Side-chain replacements in a minibinder against a NUDIX hydrolase

The target was a NUDIX hydrolase, or possibly one domain of it, and the binder was a helical miniprotein of 83 residues.

Target sequence: MKYRRKGVSIIDTKKGILVCAIGDTYILPGGGARPWESRKRAAIRELFEETGLNTKKIKYLFKDVGIKWHDYKGRLVRNYSKVFLVDAVGIPRPSHEIRKIGYFNKKSKIKIGEGSKKIIEKYWNEFK

Starting binder sequence: DFADEVQSLSDSDLMRLLIRLLKQYARDAAEDIDEDVEDDTLDALSDKIEAAIAEAQKRIGQTKPKFEAMYNANFYYYSKFKV

Predicted structure:
């Protein structure tokens, strides 16, 4: 099994938590760390790549262990994520492979990925 | 000055330094799965690795075929080392 080190950003706005999508399912901005990249730096880099947002302040909140899944090569993978609260600057827009930006709150009708929903609910219950 | 140290190294010593830094990063990143290693500690090591890579790539660009062969053989192996 491959341990994927992942950095994930929570940006808490009045409209809700910033999320992004390639297809129909929204997830938190983030992605895998490079071999010599911290999960913090991966969160900052992926946020910029996916949304164009720059990081003004970043605070580590908690770790999250994802479910087992299969990558594009059929390898069994698990995400070992660090979750950061990010104070970002700029106007978010889809970039790289991201097609849509959205905001997730209790009234949202968007489809949110289970892993991202778990992380956001922990943030709301324990850190907000 | 780490950048000055890196530039002053022989080809062999530069490769030994880079291998040592990559191995250290792999150990720290693996520890960071179970325990919190400070991100500043990891980032400082990442900065050293990037500086060593930049110097190595500069030397490859100076048509050093023995060094290029040594770099390719080692960098591929150690940069894919799982945490």
């Amino acid at each position: 099994m491959k341990y994927r080190r992942k950095g994930v950003s929570i940006i808490d706005t009045k409209k809700g938590i910033l999320v992004c999508a390639i297809g129909d399912t929204y997830i938190l901005p983030g992605g895998g760390a490079r071999p010599w990249e911290s999960r913090k730096r991966a969160a900052i880099r992926e946020l910029f790549e996916e949304t164009g947002l720059n990081t003004k302040k970043i605070k580590y909140l908690f770790k999250d262990v994802g479910i087992k899944w299969h990558d594009y090569k059929g390898r069994l993978v698990r995400n070992y994520s660090k979750v950061f609260l990010v104070d970002a600057v700029g106007i978010p827009r889809p970039s790289h492979e991201i097609r849509k930006i959205g905001y997730f709150n209790k009234k949202s009708k968007i489809k949110i990925g289970e892993g991202s929903k778990k992380i956001i609910e922990k943030y709301w219950n324990e850190f907000k | 000055d780490f950048a000055d140290e890196v530039q002053s190294l022989s080809d062999s010593d530069l490769m030994r330094l880079l291998i040592r830094l990559l191995k250290q990063y792999a150990r720290d990143a693996a520890e960071d799965i179970d325990e919190d290693v400070e991100d500043d500690t990891l980032d400082a090591l990442s900065d050293k690795i990037e500086a060593a890579i930049a110097e190595a790539q500069k030397r490859i660009g100076q048509t050093k075929p023995k060094f290029e062969a040594m770099y390719n053989a080692n960098f591929y192996y150690y940069s894919k080392f799982k945490v």

The site on the target comprised a loop (P35, W36, E37, S38), the basic helical segment following it (R39, K40, R41), and nearby strand residues including Y3, R5, Y60, K63, Y80, K82 and F84. All structures and outcomes below were computed rather than measured. Each variant was made from, and compared with, the best design up to that point, called the incumbent. Replacements always refer to the binder.

1. D43E/E50W altered helix 3. D43 had hydrogen-bonded to target S38 and formed salt bridges with target K40 and R41, while E50 had packed against and hydrogen-bonded to target W36. All told, the variant was predicted to bind much more weakly. It had no reliable pose. Either the longer acid or the bulky indole could have disturbed the fit.

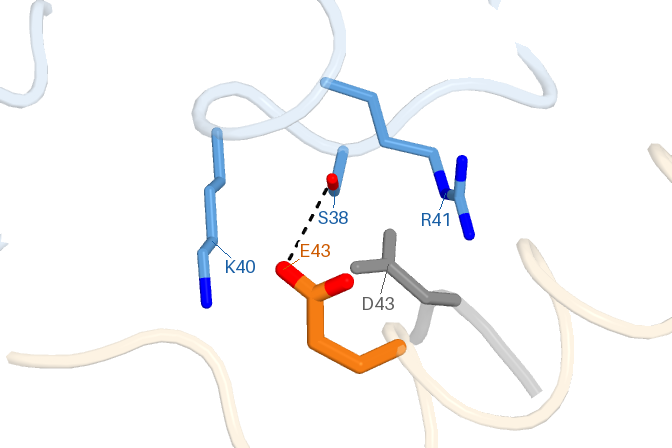
D43E beside target S38, K40 and R41, with the old side chain in gray, the new one in orange and target residues in blue. These views use one predicted model apiece and draw its polar contacts as dashes; a bond that most other predictions lack is treated as absent in the text.

2. D32S/D39R replaced aspartates in helices 2 and 3. D32 had formed salt bridges with target R39 and K82, and D39 had paired with target K82 while lying against target K40. The pair appeared highly detrimental to predicted binding. No dependable placement emerged, plausibly because the variant removed negative charge and added positive charge opposite a basic surface.

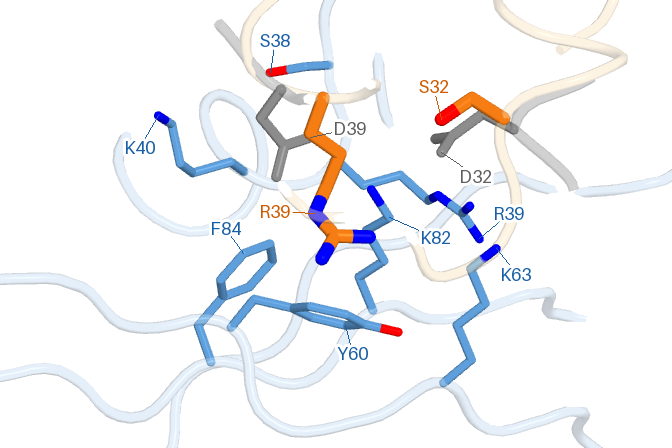
D32S/D39R, superimposed on the earlier design's pose, with target S38, R39, K40, Y60, K63, K82 and F84.

3. A29L/D43L placed leucines at A29, which had rested against target R5 from helix 2, and at D43, the partner of target S38, K40 and R41. In a word, the prediction was worse, and by a wide margin. The binder could not be positioned with confidence. Crowding near target R5 and loss of the aspartate's polar contacts were both possible causes.

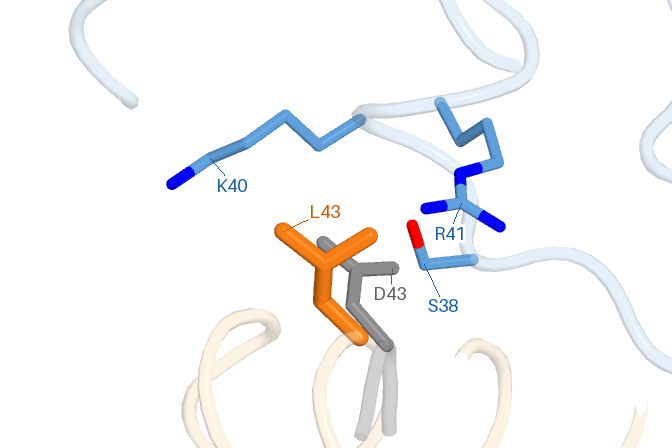
D43L beside target S38, K40 and R41.

4. D43L alone exchanged the aspartate facing target S38, K40 and R41 for a nonpolar side chain of similar shape. With it, the binder was expected to bind far less avidly. The pose was again uncertain, probably because leucine can neither accept hydrogen bonds nor offset positive charge. This replacement sufficed to account for variant 3, leaving the effect of A29L unknown.

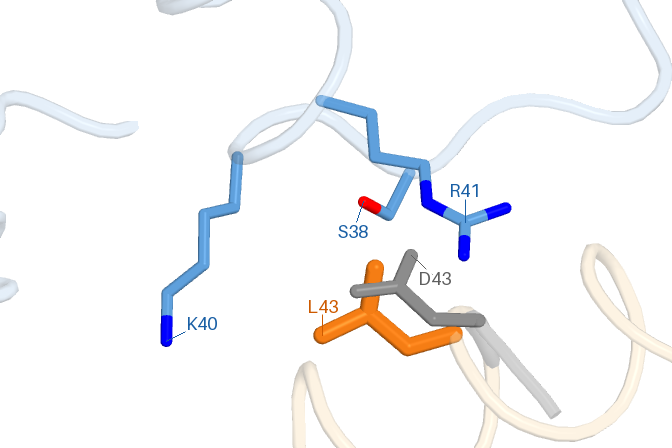
The single replacement D43L with target S38, K40 and R41.

5. Y25F removed a hydroxyl from helix 2. The tyrosine had lain against target P35, W36 and E37 and hydrogen-bonded to the backbone of target E37 and S38. Overall, the variant was predicted to bind more strongly, and it became the incumbent. F25 kept the ring's packing without the hydrogen bonds, and binder S79 gained contact with target P35. The hydroxyl may not have repaid the cost of shedding its water.

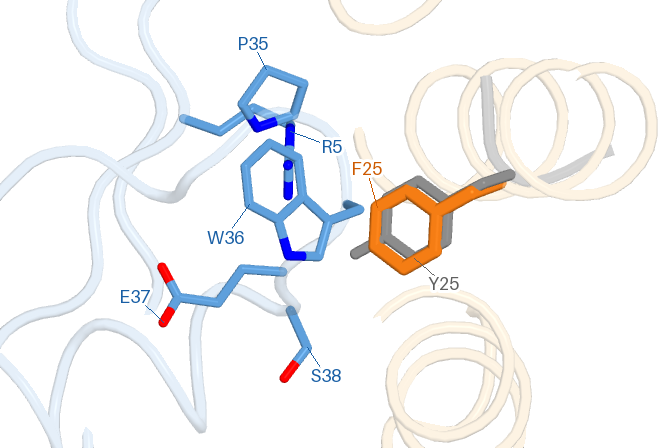
Y25F among target R5, P35, W36, E37 and S38.

6. F75Y added a hydroxyl to a helix 4 ring that had touched target W36. It appeared inconsequential for predicted binding and was not retained. Y75 made no persistent target contact, and binder S79 lost touch with target P35, suggesting that these helix 4 contacts contributed little.

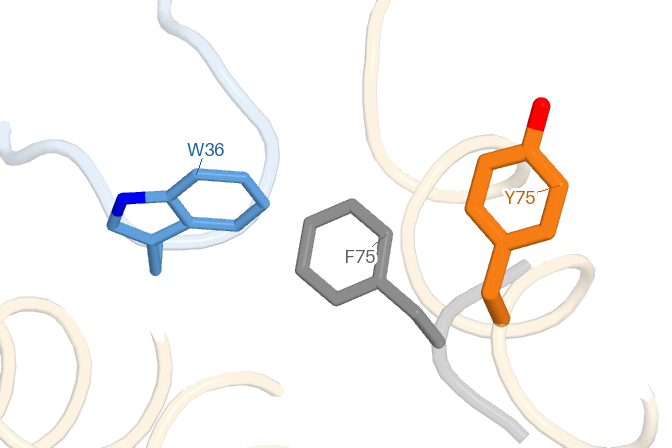
F75Y with target W36.

7. L42E/E50R changed two helix 3 residues, of which L42 had packed against target S38 and E50 had engaged target W36. The computed verdict was much worse. E42 formed salt bridges with target R5 and R39, but R50 lay close to the like charge of target R41. Binder F25 also lost target P35 and E37, and binder A29 lost target R5. Repulsion and disturbed packing may have outweighed the new ion pairs, although neither replacement was isolated.

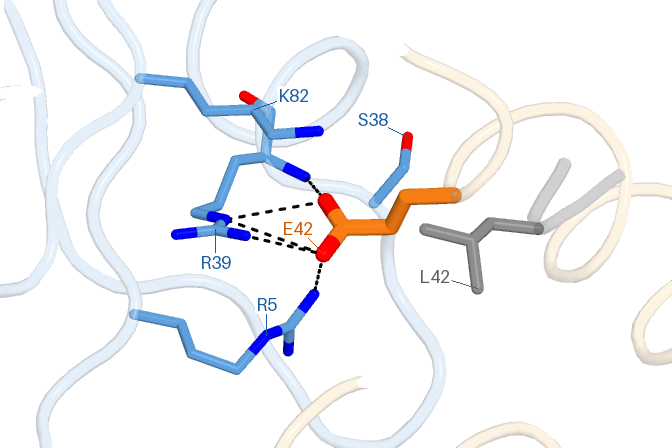
L42E with target R5, S38, R39 and K82.

8. K64R exchanged one basic residue for another at a helix 4 position with no stable target contact. The modelled binder held the target about as before, and the incumbent stood. R64 likewise made no lasting contact, consistent with a neutral change. Binder F75 and S79 lost contact with target W36 and P35, respectively, at no evident cost.

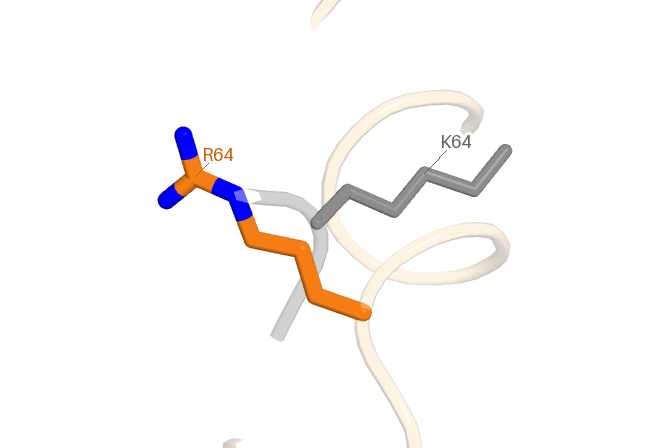
K64R, with no target residue near enough to be drawn.

9. I33L/L45V/E50N/S79A spanned three helices. I33 had packed against target R5 and Y80, L45 had no regular partner, E50 had engaged target W36, and S79 had touched target P35 and W36. Taken together, the replacements were predicted to strengthen binding, and all four entered the incumbent. L33 kept the same partners, N50 kept the hydrogen bond to target W36, and V45 and A79 made no consistent contact. Elsewhere, binder D32 gained a salt bridge with target K63, binder V37 a backbone hydrogen bond with target K82, and binder S46 packing with target W36. Slightly better seating might explain the gain, but no single replacement could be credited.

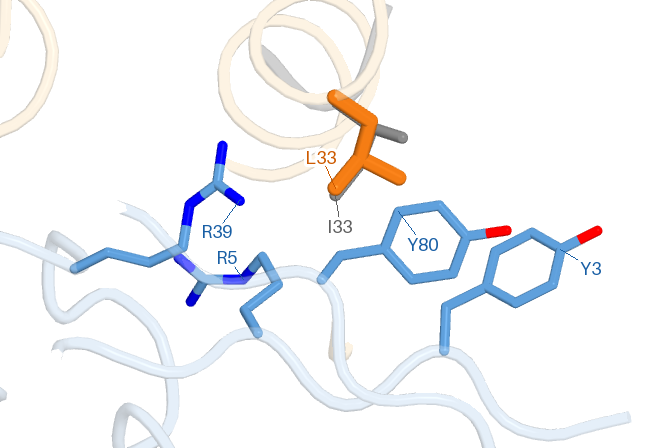
I33L with target Y3, R5, R39 and Y80.

10. D39H replaced the aspartate that lay against target K40 and paired with target K82. It appeared severely detrimental to modelled binding. H39 only grazed target K82, the binder shifted, and the links from binder D32 to target K63 and from binder N50 to target W36 were lost. A larger, mostly neutral ring presumably could not substitute for a compact anion.

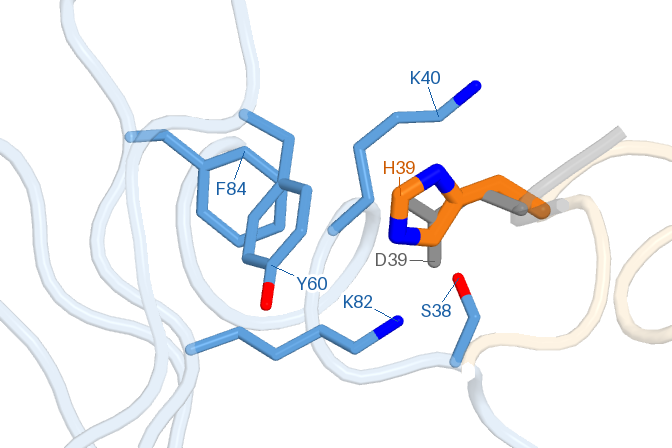
D39H with target S38, K40, Y60, K82 and F84.

11. D43Q put a longer, neutral amide in place of the acid that engaged target S38, K40 and R41. In short, the prediction was far worse. No trustworthy pose was obtained. Together with the glutamate and leucine variants, this suggested that polarity was insufficient and that the position favored both the charge and the short reach of aspartate.

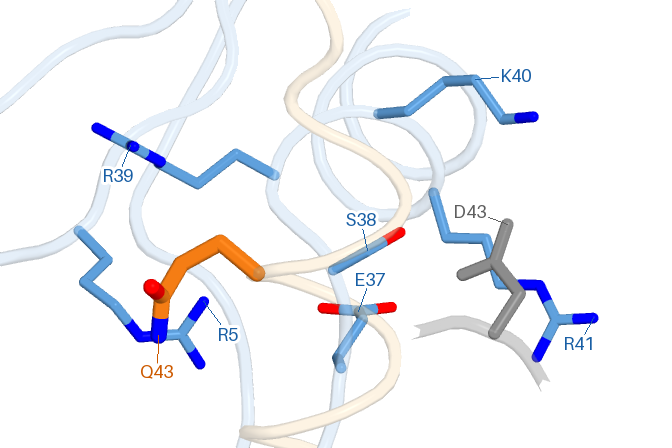
D43Q, superimposed on the earlier design's pose, with target R5, E37, S38, R39, K40 and R41.

12. D39E/K64R lengthened the acid beside target K40 and K82 and changed a lysine that had no steady partner. With this pair, the binder was expected to bind much less avidly. E39 kept the aspartate's contacts and R64 made none, but the pose moved, and binder E35 and V37 lost their backbone hydrogen bonds with target K63 and K82. Because K64R had been neutral in an earlier incumbent, the extra methylene of E39 was the likelier cause.

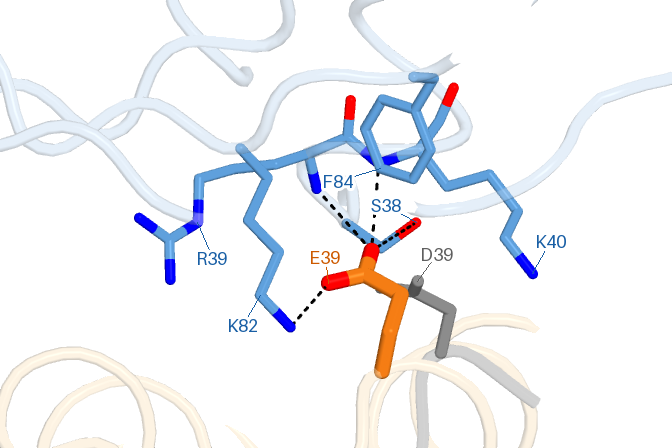
D39E with target S38, R39, K40, K82 and F84.

13. L42R introduced a long cation where leucine had rested against target S38. All told, the variant was predicted to bind far more weakly. Its placement was unresolved. Glutamate here had reached target R5 and R39, so arginine probably met repulsion as well as fitting poorly in the leucine's space.

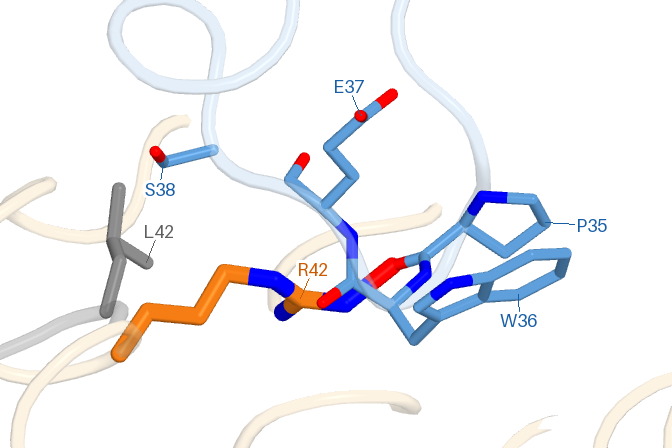
L42R with target P35, W36, E37 and S38.

14. D32E/D47S/I49P/V83A altered four positions. D32 had paired with target R39, K63 and K82, and D47 with target R41; I49 had packed against target W36, and V83 had only brushed target Y3. The set appeared very damaging to predicted binding, and it gave no credible pose. Proline could have disrupted helix 3, and the altered acids could have weakened charge pairing, but these effects were not separable.

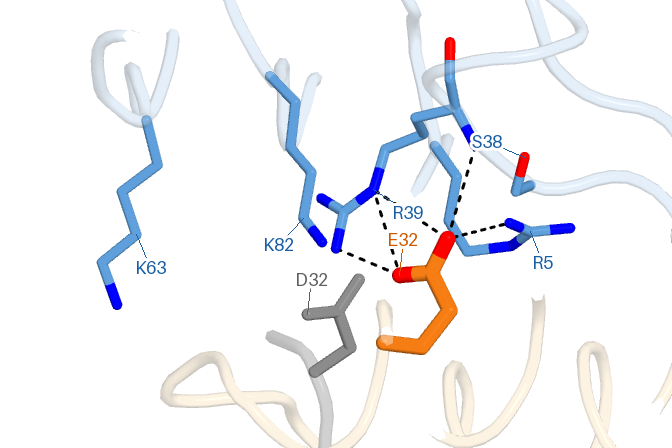
D32E with target R5, S38, R39, K63 and K82.

15. L42W placed a large aromatic ring at the leucine that contacted target S38. Put briefly, the computed outcome was much worse. The complex had no well-defined arrangement. Since tryptophan preserved nonpolar character, its size or shape was the probable difficulty.

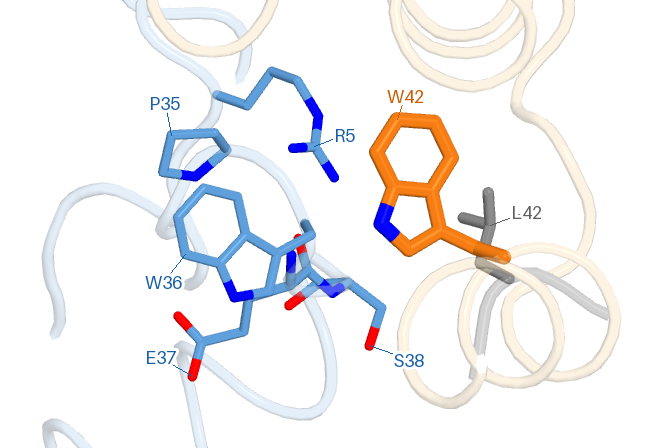
L42W with target R5, P35, W36, E37 and S38.

16. D39E/F67S combined the longer acid next to target K40 and K82 with replacement of a helix 4 phenylalanine that had no sustained target contact. The modelled binder held the target far less avidly. E39 retained the salt bridge and S67 gained no partner, but the pose was displaced. Binder L33 and D34 made backbone hydrogen bonds to target K63, while those of binder E35 and V37 were lost. The resemblance to variant 12 implicated D39E, although F67S might also have loosened the fold.

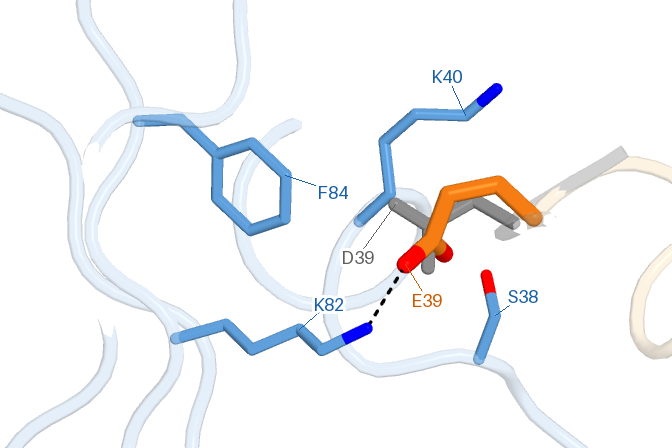
D39E with target S38, K40, K82 and F84.

17. K64R/K80E changed two helix 4 lysines, neither of which had a persistent target contact. On the whole, the variant was predicted to bind more strongly, and it became the incumbent. R64 now packed against target W36, and E80 hydrogen-bonded to target Y3. Binder F67 also reached target W36, and binder E68 reached target P35 and W36, suggesting closer engagement of helix 4. The earlier neutrality of K64R pointed to K80E or to the combination, but K80E was never examined alone.

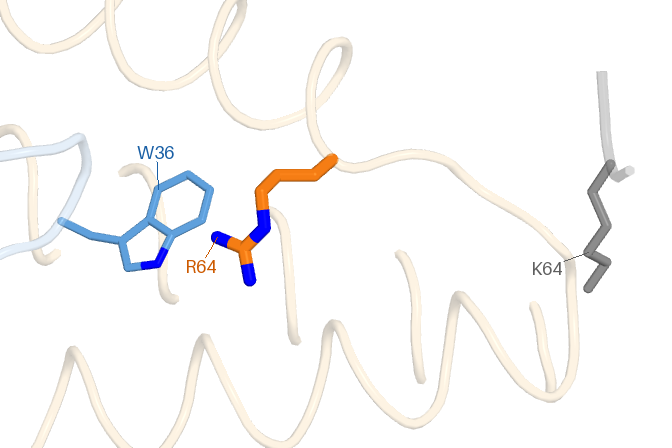
K64R with target W36, the earlier binder being superimposed on the variant's pose.

18. D39E/I53V lengthened the acid facing target K40 and K82 and shortened a helix 3 side chain that had touched target W36. The pair appeared strongly detrimental to computed binding. E39 kept the salt bridge with target K82 but left target K40, and V53 no longer held target W36. Binder E35 and V37 again lost their backbone hydrogen bonds. That loss recurred with D39E whatever its companion, implicating the longer acid, though I53V may have contributed.

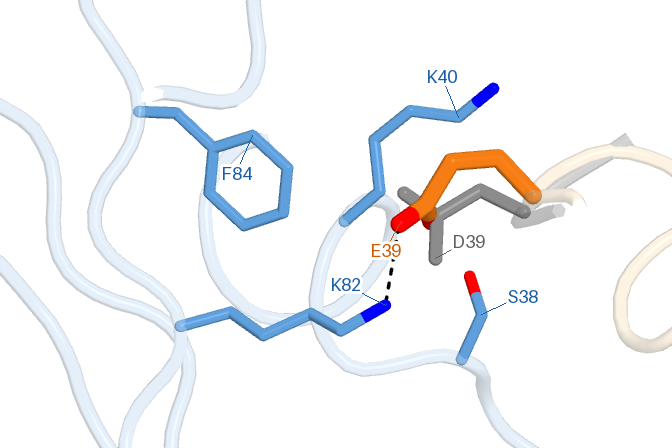
D39E beside target S38, K40, K82 and F84.

19. L42A trimmed the leucine lying against target S38 to a methyl group. In a word, the prediction was worse, and greatly so. A42 scarcely reached target S38, the binder moved, and binder R64 and F67 lost target W36. With smaller, larger and charged residues all present in poorer variants, leucine seemed to act as a closely fitted nonpolar spacer.

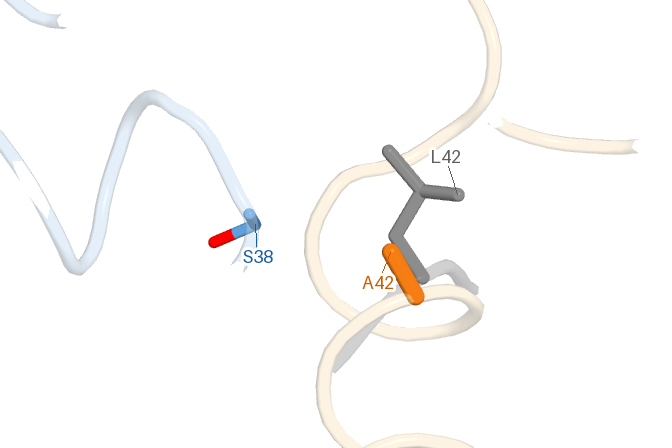
L42A with target S38.

The best design overall was variant 17, which carried Y25F/I33L/L45V/E50N/K64R/S79A/K80E. Its interface was confidently modelled, and it was predicted to bind far better than the starting design.

Final binder sequence: DFADEVQSLSDSDLMRLLIRLLKQFARDAAEDLDEDVEDDTLDAVSDKINAAIAEAQKRIGQTRPKFEAMYNANFYYYAEFKV

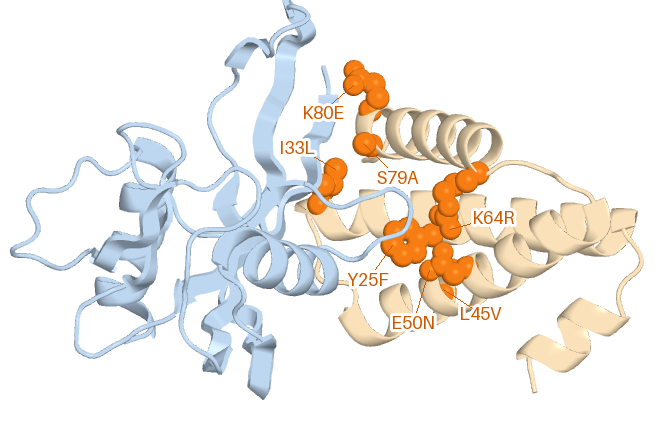
The whole final complex, with the target in pale blue, the binder in pale orange and side chains differing from the start as orange spheres.

For this target, the predictions favored short acidic side chains opposite the basic patch. The best-supported were binder D43, facing target S38, K40 and R41, and binder D39, facing target K40 and K82. Binder D32 paired with target R39, K63 and K82, supported by binder D36, D40 and D47 nearby, although these acids were never varied singly. Between the principal aspartates, position 42 favored leucine against target S38.

The predictions also favored a largely nonpolar enclosure for target W36. In the final model this included binder L22, F25, I49, I53, F67 and Y71, with N50 supplying a hydrogen bond. Phenylalanine was preferred to tyrosine at position 25. Binder L33 and helix 4 covered the area around target Y3, where binder E80 added a polar contact.

The changes to avoid, according to the predictions, were neutralizing or lengthening the aspartates at binder positions 39 and 43, resizing or charging L42, and placing cations toward the basic patch. Keeping or adding a salt bridge did not ensure good predicted binding when neighboring packing or backbone hydrogen bonds were lost.